# Fitting an antibody Fv to a LytTR-type domain protein

The target, an HTH LytTR-type domain-containing protein from Spirosomataceae: MHKLRKNEPNEIIYLKADSNYTIFEFTNGEKDISGFTLKHHQEKPELKGFLRVNRAYLLNPKYIDRIIKQDSTFDIRLSDGTKTKVSRRRLQTIIPRAEKYSLFG

The starting Fv: VH: QVQLVQSGAEVKKPGSSVKVSCKSSGGSDNVQDSSWVRQAPGQGLDWMGGISFIFGGTAYAQKFQGRVTISADIFSNTAYMELNSLTSEDTAVYFCARLERDGDNYFMDVWGQGTTVTVSS VL: QSALTQPPAVSGTPGQRVTISCSGSDSLLGVSDVNWYQQFPGTAPKLLIYSNNKRPSVVPDRFSGSKSGTSASLAISGLQSEDEAEYYCAALDPSLKIFVFGGGTQLTVL

Folding the sequences together gives this model.
Amino acid sequence: MHKLRKNEPNEIIYLKADSNYTIFEFTNGEKDISGFTLKHHQEKPELKGFLRVNRAYLLNPKYIDRIIKQDSTFDIRLSDGTKTKVSRRRLQTIIPRAEKYSLFG
Amino acid sequence: QVQLVQSGAEVKKPGSSVKVSCKSSGGSDNVQDSSWVRQAPGQGLDWMGGISFIFGGTAYAQKFQGRVTISADIFSNTAYMELNSLTSEDTAVYFCARLERDGDNYFMDVWGQGTTVTVSS
Amino acid sequence: QSALTQPPAVSGTPGQRVTISCSGSDSLLGVSDVNWYQQFPGTAPKLLIYSNNKRPSVVPDRFSGSKSGTSASLAISGLQSEDEAEYYCAALDPSLKIFVFGGGTQLTVL
């Protein structure tokens, strides 16, 4: 099991819950695996500002490219092309925490 | 296919204000960062400002600072541009455009049809 | 005067290759990609080239772009009468978070 790489938050696109462990996806295409839960990582100071958008994903807002409106939900598209769903209600709670990472924020 | 549909043409008197709407519709509704660009008759493109739909931040060209307000409603897929204290020099076609991203680059991939604003006494 | 400089006009004959230049400062084109827009009279601009040399799928491959240093170029090969339009280069100024358009180049097909 792998631990969070120290001092690399700016290179993390997202963390994903996978069974009993957490996968880190990096801008260079590398992955790391942690035996700790997504909630455990979410509470770390170095990941402060990352956005929990659903049960499976903790996102670096720096790498949000687009939000896509679907019929009843929203998809968040990341810089690597990955998409994940977020509810309308949760999106509204996330928006104020992430505005500084937009082009105009 | 995403389309940006703008509100209709307006005739205004000097000193008044205009508010132009820009609604995203069709295909996959993409309510993203947007820009407002105007074009006076016979002139080039003049960037006015932009907004992040999702995060609410704005930026304005210095020429329009203090007179323009850009706002958005993510849930109605509509952006708005309001220009105050109009003069005849504000007579132009006003475009909205969606900002798309490629790495660190941003560009206007979808444009509205334009809204003609005429300011005359 | 725009911070991006384009020639005001360029002409060519059908079948020829023409280029439209765009130059800017180190603080603009030295650090930012260039995008190109095409505009026919009475219509909205349309994206032609983005990120210096990338072409949307709907744009014919006879349109191409390049950037070297603080100069960018739009090239149109196999010139056609329907290419007669105004062409704008544009770039993001990342420090001011504003977009800058060139003054535009009118292409005439003779």
């Amino acid at each position: 099991m792998h631990k969070l790489r120290k001092n690399e938050p700016n290179e993390i696109i997202y963390l994903k819950a996978d069974s009993n462990y957490t996968i880190f996806e990096f801008t260079n295409g590398e992955k790391d695996i942690s035996g700790f839960t997504l909630k455990h990582h979410q509470e770390k100071p170095e990941l402060k500002g990352f956005l929990r958008v659903n049960r499976a994903y903790l996102l670096n807002p720096k790498y949000i490219d687009r939000i896509i409106k679907q019929d009843s939900t929203f998809d968040i598209r990341l810089s690597d092309g990955t998409k994940t769903k977020v509810s309308r209600r949760r999106l509204q709670t996330i928006i104020p925490r992430a505005e500084k990472y937009s082009l105009f924020g | 296919q995403v389309q940006l549909v703008q509100s209709g043409a307006e005739v205004k008197k000097p000193g008044s204000s205009v508010k132009v709407s820009c609604k995203s519709s069709g295909g996959s509704d993409n309510v993203q960062d947007s820009s407002w660009v105007r074009q006076a008759p016979g002139q080039g493109l003049d960037w006015m400002g932009g907004i992040s739909f999702i995060f609410g931040g704005t930026a304005y060209a210095q020429k329009f600072q203090g007179r323009v307000t850009i706002s958005a409603d993510i849930f109605s897929n509509t952006a708005y541009m309001e220009l105050n204290s109009l003069t005849s020099e504000d007579t132009a076609v006003y475009f909205c455009a969606r900002l798309e991203r490629d790495g660190d680059n941003y560009f206007m991939d979808v444009w509205g049809q334009g809204t003609t604003v005429t300011v005359s006494s | 005067q725009s911070a991006l400089t384009q020639p005001p006009a360029v002409s060519g004959t059908p079948g020829q290759r023409v280029t439209i230049s765009c130059s800017g400062s180190d603080s603009l084109l030295g650090v930012s990609d260039v995008n190109w827009y095409q505009q026919f009279p009475g219509t909205a601009p349309k994206l032609l080239i983005y990120s210096n040399n990338k072409r949307p799928s709907v744009v014919p491959d006879r349109f191409s772009g390049s950037k070297s240093g603080t100069s960018a170029s739009l090239a149109i090969s196999g010139l056609q009468s329907e290419d007669e339009a105004e062409y704008y280069c544009a770039a993001l100024d990342p420090s001011l978070k504003i977009f800058v358009f060139g003054g535009g180049t009118q292409l005439t097909v003779l």

The site spans a target strand bearing Asp65, Arg66 and Ile67, a helix bearing Ala98 and Glu99, and a tail containing Leu103 and Phe104. At the outset, CDR-H3 pairs charges with the strand, CDR-H2 lies against Ile67 and the helix, and both antibody chains surround the hydrophobic tail.

Antibody residues carry H: or L: for the heavy or light chain and are numbered sequentially along each; target residues have no prefix. All structures and binding outcomes here are computed predictions, untested by experiment.

## 1. H:Ser28Gln and H:Leu99Glu

Following H:Ser28Gln and H:Leu99Glu, the Fv is predicted to bind more weakly than the starting design, and neither swap is kept. H:Ser28 in CDR-H1 only grazes the target, whereas H:Leu99 in CDR-H3 rests against Phe104. The mutant cannot be placed reliably, but burying a carboxylate beside that ring is a plausible cost.

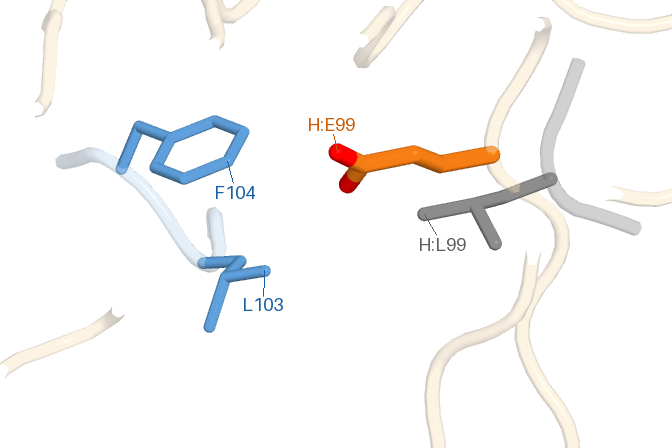
H:Leu99Glu beside Leu103 and Phe104, with the old side chain gray, the new one orange and target residues blue. Throughout, dashed lines are the polar contacts of just the one model drawn; the text goes by what most predictions agree on, which may be fewer bonds.

## 2. H:Asp29Ile and H:Glu100Leu

Compared with the starting design, the H:Asp29Ile, H:Glu100Leu mutant is predicted to bind worse and is set aside. H:Asp29 in CDR-H1 merely brushes Ile68 and Lys69, but H:Glu100 in CDR-H3 forms salt bridges with Arg66 and Arg77. No dependable structure emerges; leucine's inability to pair with those arginines is the likelier cause.

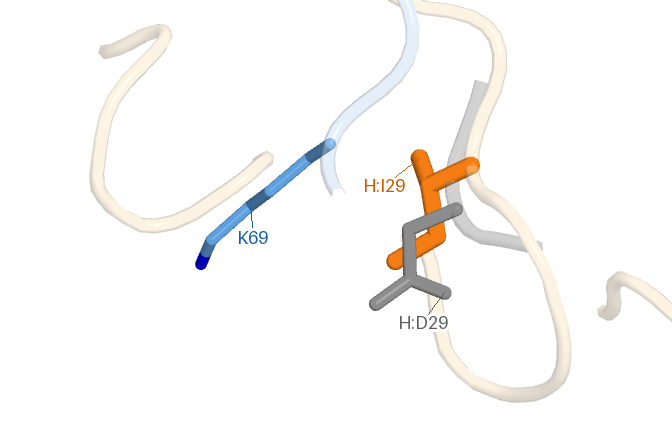
H:Asp29Ile near the target's Lys69.

## 3. H:Gly57Pro and H:Tyr106Phe

Think of H:Gly57Pro with H:Tyr106Phe as neutral for predicted binding; the starting design stays. In CDR-H2, proline contacts Glu99, Phe104 and Gly105, where glycine hardly reached the tail. In CDR-H3, phenylalanine preserves tyrosine's contact with Leu103, suggesting that the hydroxyl is dispensable. H:Ser52 also gains hydrogen bonds to the tail, yet these additions bring no net benefit.

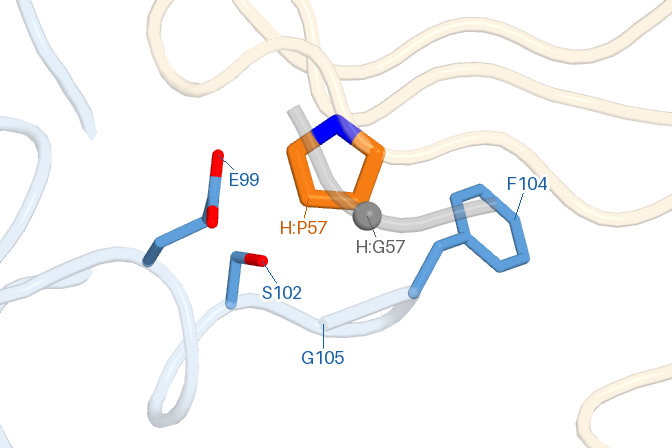
H:Gly57Pro with Glu99, Ser102, Phe104 and Gly105.

## 4. H:Glu100Leu and H:Arg101Asn

Following H:Glu100Leu and H:Arg101Asn, modelled binding is weaker, and the starting design stands. The original CDR-H3 pair complements the target's charges, with glutamate facing Arg66 and Arg77 and arginine facing Asp65. Neutral replacements cannot form these salt bridges, which may explain why the mutant finds no convincing position.

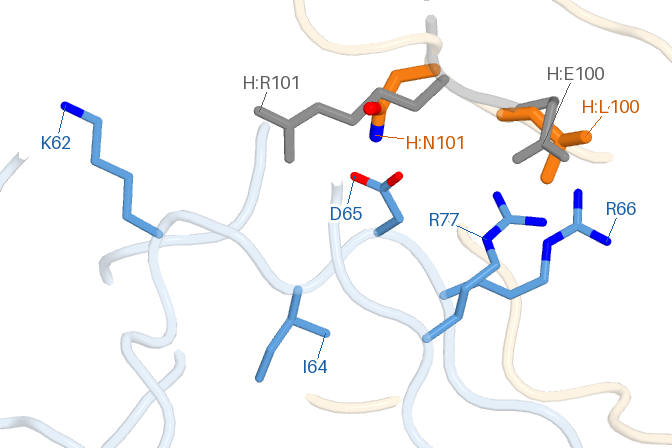
H:Glu100Leu and H:Arg101Asn laid onto the earlier design's pose, near Asp65, Arg66 and Arg77.

## 5. H:Leu99Trp and L:Lys97Met

Set against the starting design, the H:Leu99Trp, L:Lys97Met mutant has worse predicted binding and is dropped. H:Leu99 sits against Phe104, while L:Lys97 in CDR-L3 only skims the tail. A bulky indole may crowd Phe104, although without a trustworthy structure the methionine cannot be cleared of blame.

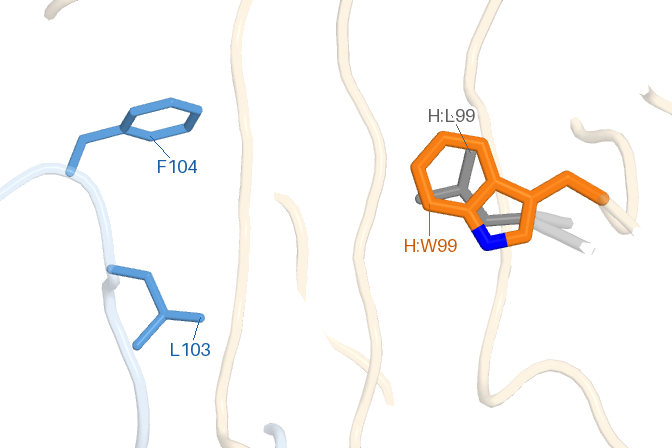
H:Leu99Trp next to Leu103 and Phe104.

## 6. H:Ile54Leu and H:Phe55Arg

Think of H:Ile54Leu with H:Phe55Arg as an even trade in predicted binding; neither is carried forward. In CDR-H2, leucine retains the Ile67 contact and adds Ile95 and Tyr101. Arginine gives up phenylalanine's packing against Ala98, Glu99 and Ser102, instead touching Gly105 and hydrogen bonding to the Ile95 backbone.

Elsewhere, H:Asp33 gains hydrogen bonds to the tail backbone, while Arg66 loses both its H:Gln32 contact and its proximity to the like-charged H:Arg98. Gains and losses apparently cancel.

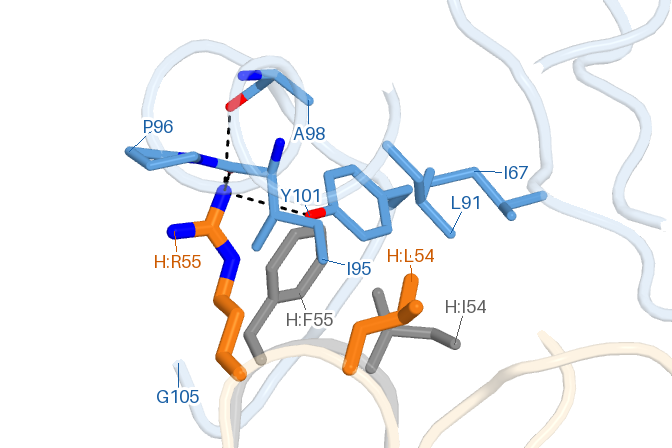
H:Ile54Leu and H:Phe55Arg near Ile67, Ile95, Tyr101 and Gly105, with the old binder laid onto the new pose.

## 7. H:Gln32Asp and H:Arg101Lys

Following H:Gln32Asp and H:Arg101Lys, the Fv is predicted to bind more strongly and becomes the best design so far. H:Asp32 in CDR-H1 lies against Arg66, as glutamine did, but brings a complementary charge. H:Lys101 still touches Asp65, though arginine's salt bridge is gone. Attraction to Arg66 may help, but the contacts alone do not explain the gain.

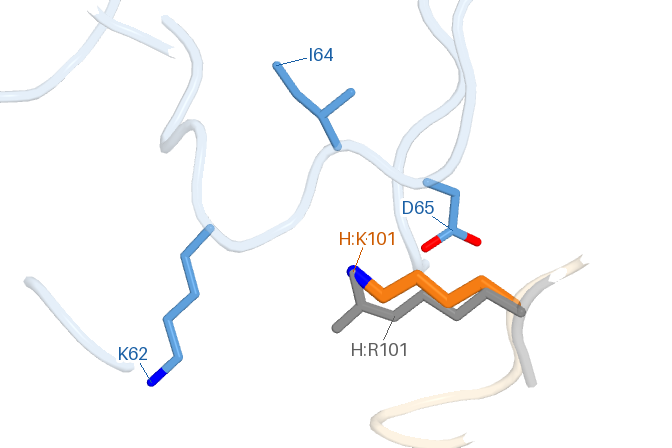
H:Arg101Lys with Lys62, Ile64 and Asp65.

## 8. H:Asn30Phe and H:Arg98Lys

Compared with the best design so far, the H:Asn30Phe, H:Arg98Lys mutant is computed to bind worse and is discarded. H:Asn30 in CDR-H1 lies at the fringe of Ile68 and Lys69, and H:Arg98 in CDR-H3 presses against Arg66. The mutant's placement is uncertain. Lysine retains the unfavorable positive charge, and a phenyl ring may fit poorly at the rim.

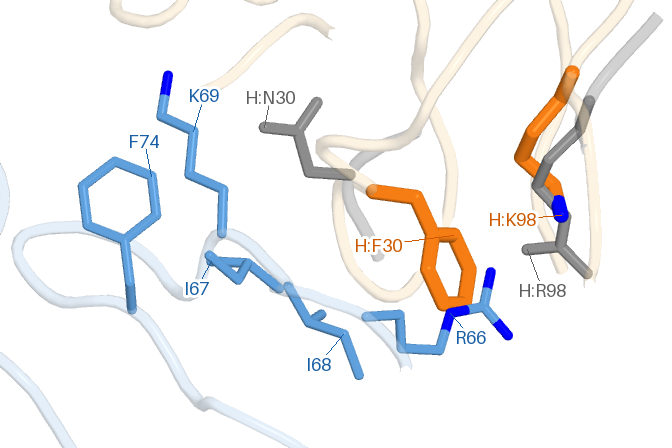
H:Asn30Phe and H:Arg98Lys with Arg66 through Lys69 and Phe74.

## 9. H:Asn30Gly and H:Ile54Thr

Think of H:Asn30Gly with H:Ile54Thr as an upgrade to predicted binding; both swaps are kept. H:Ile54 made nonpolar contacts with Ile67 and Ile95. Threonine, similarly branched but bearing a hydroxyl, touches Ile67 and Phe74 and hydrogen bonds to the Ile67 backbone.

H:Gly30 remains peripheral, but its neighbor H:Asp29 gains salt bridges with Arg77 and Lys83, perhaps because glycine lets the loop bend. H:Lys101 also finds the Lys62 backbone, while contacts from H:Phe55 to Ile95 and H:Phe75 to Arg88 lapse. Either swap could drive the improvement.

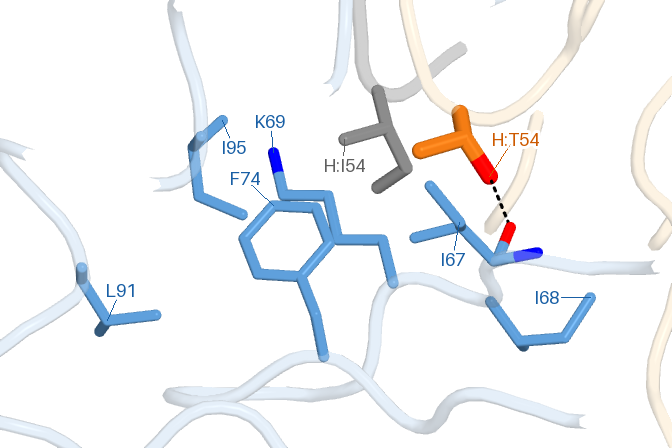
H:Ile54Thr among Ile67, Phe74 and Ile95.

## 10. H:Gly50Val and H:Tyr106His

Following H:Gly50Val and H:Tyr106His, predicted binding is far weaker, and both are rejected. H:Gly50 in CDR-H2 lies just within reach of Phe104, and H:Tyr106 leans on Leu103. No reliable complex is modelled. Valine may take space that the tail needs, and polar histidine may cover Leu103 less well than tyrosine or phenylalanine.

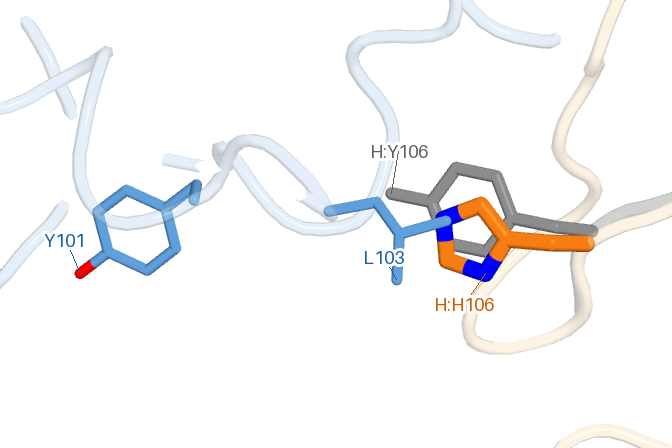
H:Tyr106His laid onto the earlier design's pose, beside Tyr101 and Leu103.

## 11. H:Asp29Tyr and H:Leu99Val

Weighed against the best design so far, the H:Asp29Tyr, H:Leu99Val mutant is predicted to bind worse and is not kept. Tyrosine forfeits the salt bridges to Arg77 and Lys83 and finds no lasting partner. Valine loses Phe104 and scarcely reaches Leu103. The hydrogen bond from H:Thr54 to Ile67 also disappears, and new bonds from H:Asp32 and H:Asp33 to the tail apparently fail to compensate.

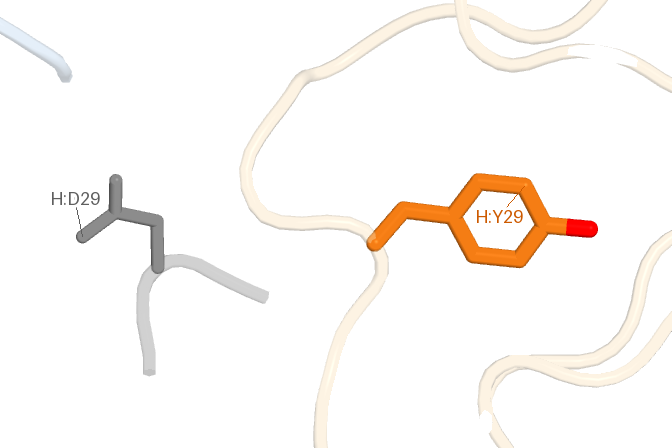
H:Asp29Tyr, with the old binder laid onto the new pose and no target residue close enough to draw.

## 12. H:Asp33His and H:Gly103Ala

Think of H:Asp33His with H:Gly103Ala as a large upgrade to predicted binding; both join the best design so far. In CDR-H1, aspartate rested against Phe104, whereas histidine contacts both Leu103 and Phe104 and hydrogen bonds to Ser102. A ring with polar nitrogens seems well suited to this mixed surface.

In CDR-H3, alanine's methyl group turns a glancing approach to Lys62 into packing. H:Asp29 also gains a salt bridge with Arg66, and H:Asp32 touches Arg66 and bonds to the Ile67 backbone. The separate contributions of the swaps are unknown.

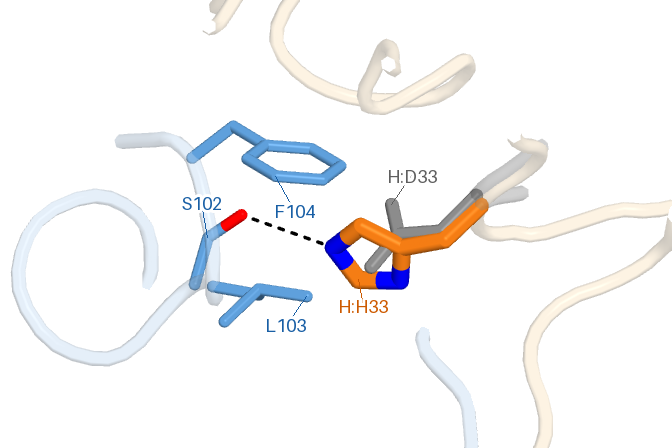
H:Asp33His with Ser102, Leu103 and Phe104.

## 13. H:Ser52Tyr and L:Phe99Asn

Following H:Ser52Tyr and L:Phe99Asn, the Fv is expected to bind far more weakly, and neither is retained. H:Ser52 in CDR-H2 lightly touches Ser102 and Phe104, while L:Phe99 in CDR-L3 supports Leu103. The mutant has no well-defined binding position. Tyrosine may crowd the tail while asparagine strips away its hydrophobic cover.

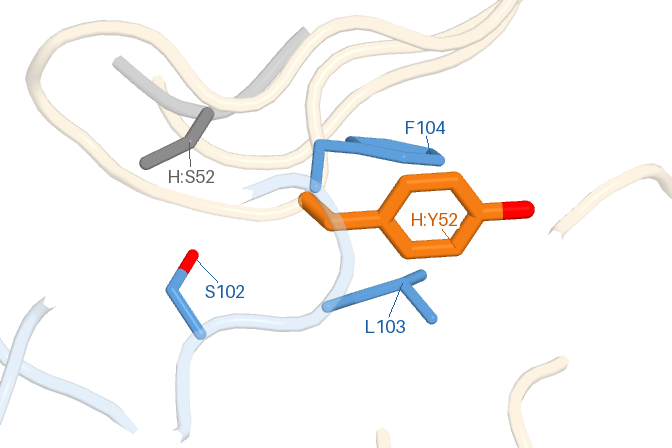
H:Ser52Tyr laid onto the earlier design's pose, near Ser102, Leu103 and Phe104.

## 14. H:Leu99Val and L:Lys97Trp

Compared with the best design so far, the H:Leu99Val, L:Lys97Trp mutant has roughly equivalent predicted binding and is not adopted. Valine contacts Leu103 where leucine met Phe104. Tryptophan exchanges lysine's hydrogen bond to the Leu103 backbone for packing against both residues, and H:His33 now bonds to that backbone. Valine's tolerance here points toward H:Asp29Tyr as the liability in mutant 11, although the surrounding residues differ.

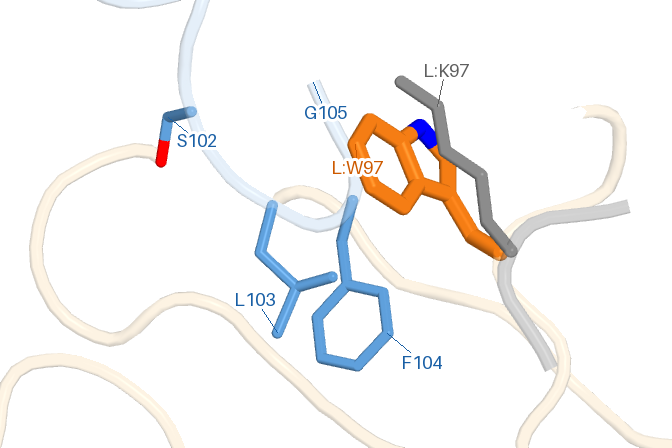
L:Lys97Trp alongside Ser102 through Gly105.

## 15. H:Phe55Met and H:Ala59Trp

Think of H:Phe55Met with H:Ala59Trp as a severe downgrade to predicted binding; both are dropped. In CDR-H2, H:Phe55 spans Ile67, Ala98, Glu99 and Ser102, and H:Ala59 fits against Phe104. No credible arrangement is found for the mutant. Since H:Phe55 was replaceable in mutant 6, crowding by tryptophan is a reasonable suspicion, though methionine may contribute.

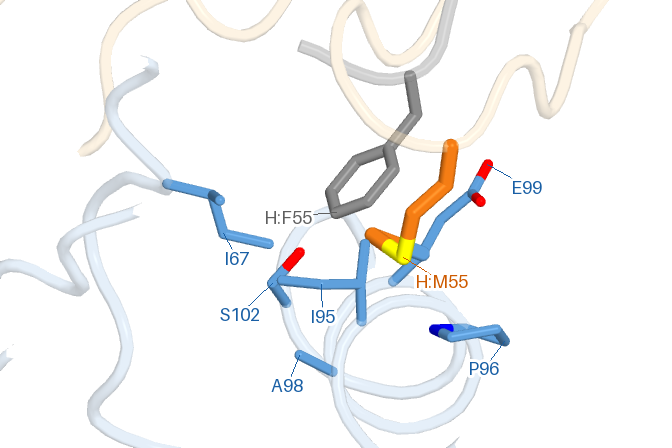
H:Phe55Met with Ile67, Ala98, Glu99 and Ser102.

## 16. H:Phe55Trp and H:Asp104His

Following H:Phe55Trp and H:Asp104His, computed binding is far weaker, and the best design so far stands. Tryptophan keeps phenylalanine's partners and adds Phe74 and Ile95. In CDR-H3, however, histidine loses aspartate's salt bridge to Lys62, H:Ala103 leaves that lysine, and H:Lys101 loses a hydrogen bond to the Pro61 backbone. Loosening this loop probably outweighs the added contacts, although the larger ring could itself shift the fit.

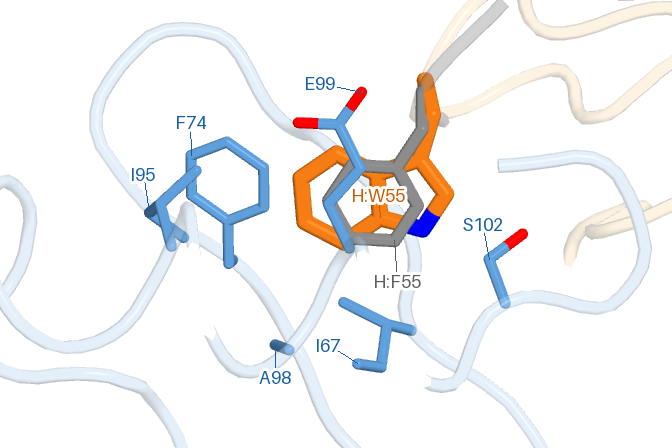
H:Phe55Trp among Ile67, Phe74, Ile95, Ala98, Glu99 and Ser102.

## The resulting design

Mutant 12 is the best overall, with a confidently modelled interface and far better predicted binding than the start. It carries H:Asn30Gly, H:Gln32Asp, H:Asp33His, H:Ile54Thr, H:Arg101Lys and H:Gly103Ala.

Its sequence: VH: QVQLVQSGAEVKKPGSSVKVSCKSSGGSDGVDHSSWVRQAPGQGLDWMGGISFTFGGTAYAQKFQGRVTISADIFSNTAYMELNSLTSEDTAVYFCARLEKDADNYFMDVWGQGTTVTVSS VL: QSALTQPPAVSGTPGQRVTISCSGSDSLLGVSDVNWYQQFPGTAPKLLIYSNNKRPSVVPDRFSGSKSGTSASLAISGLQSEDEAEYYCAALDPSLKIFVFGGGTQLTVL

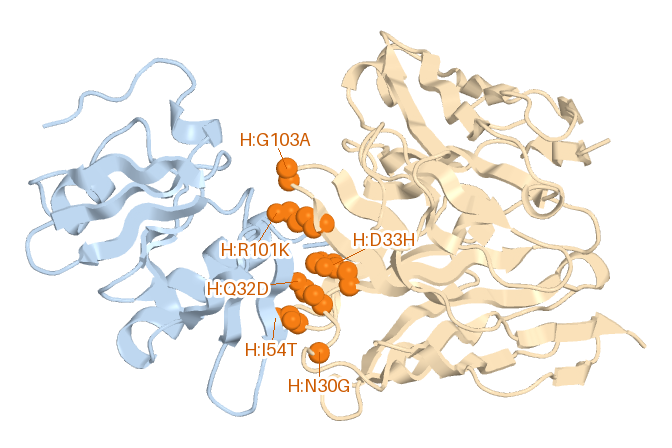
The final complex, with the target pale blue, the binder pale orange and side chains that differ from the start as orange spheres.

## What this target wants from a binder

Because the swaps came in pairs, preferences at single positions remain inferences. The predictions favor acids facing the target's basic side chains: H:Asp29, H:Asp32 and H:Glu100 around the Arg66, Arg77 and Lys83 patch, and H:Asp104 at Lys62. They also favor hydrogen bonds to the target backbone from H:Thr54 and H:Lys101, along with small residues at H:Gly30 and H:Ala103.

Around Leu103 and Phe104, they favor a close, largely hydrophobic enclosure of H:Trp47, H:Ala59, H:Leu99, H:Tyr106, L:Leu92 and L:Phe99, with H:His33 supplying both a ring and a hydrogen bond. H:Phe55 covers the adjoining helix.

The changes to avoid, by these predictions, are removing those acids, making the hydrophobic lining polar, and adding bulk at H:Gly50, H:Ser52 or H:Ala59. Extra contacts alone do not ensure better predicted binding.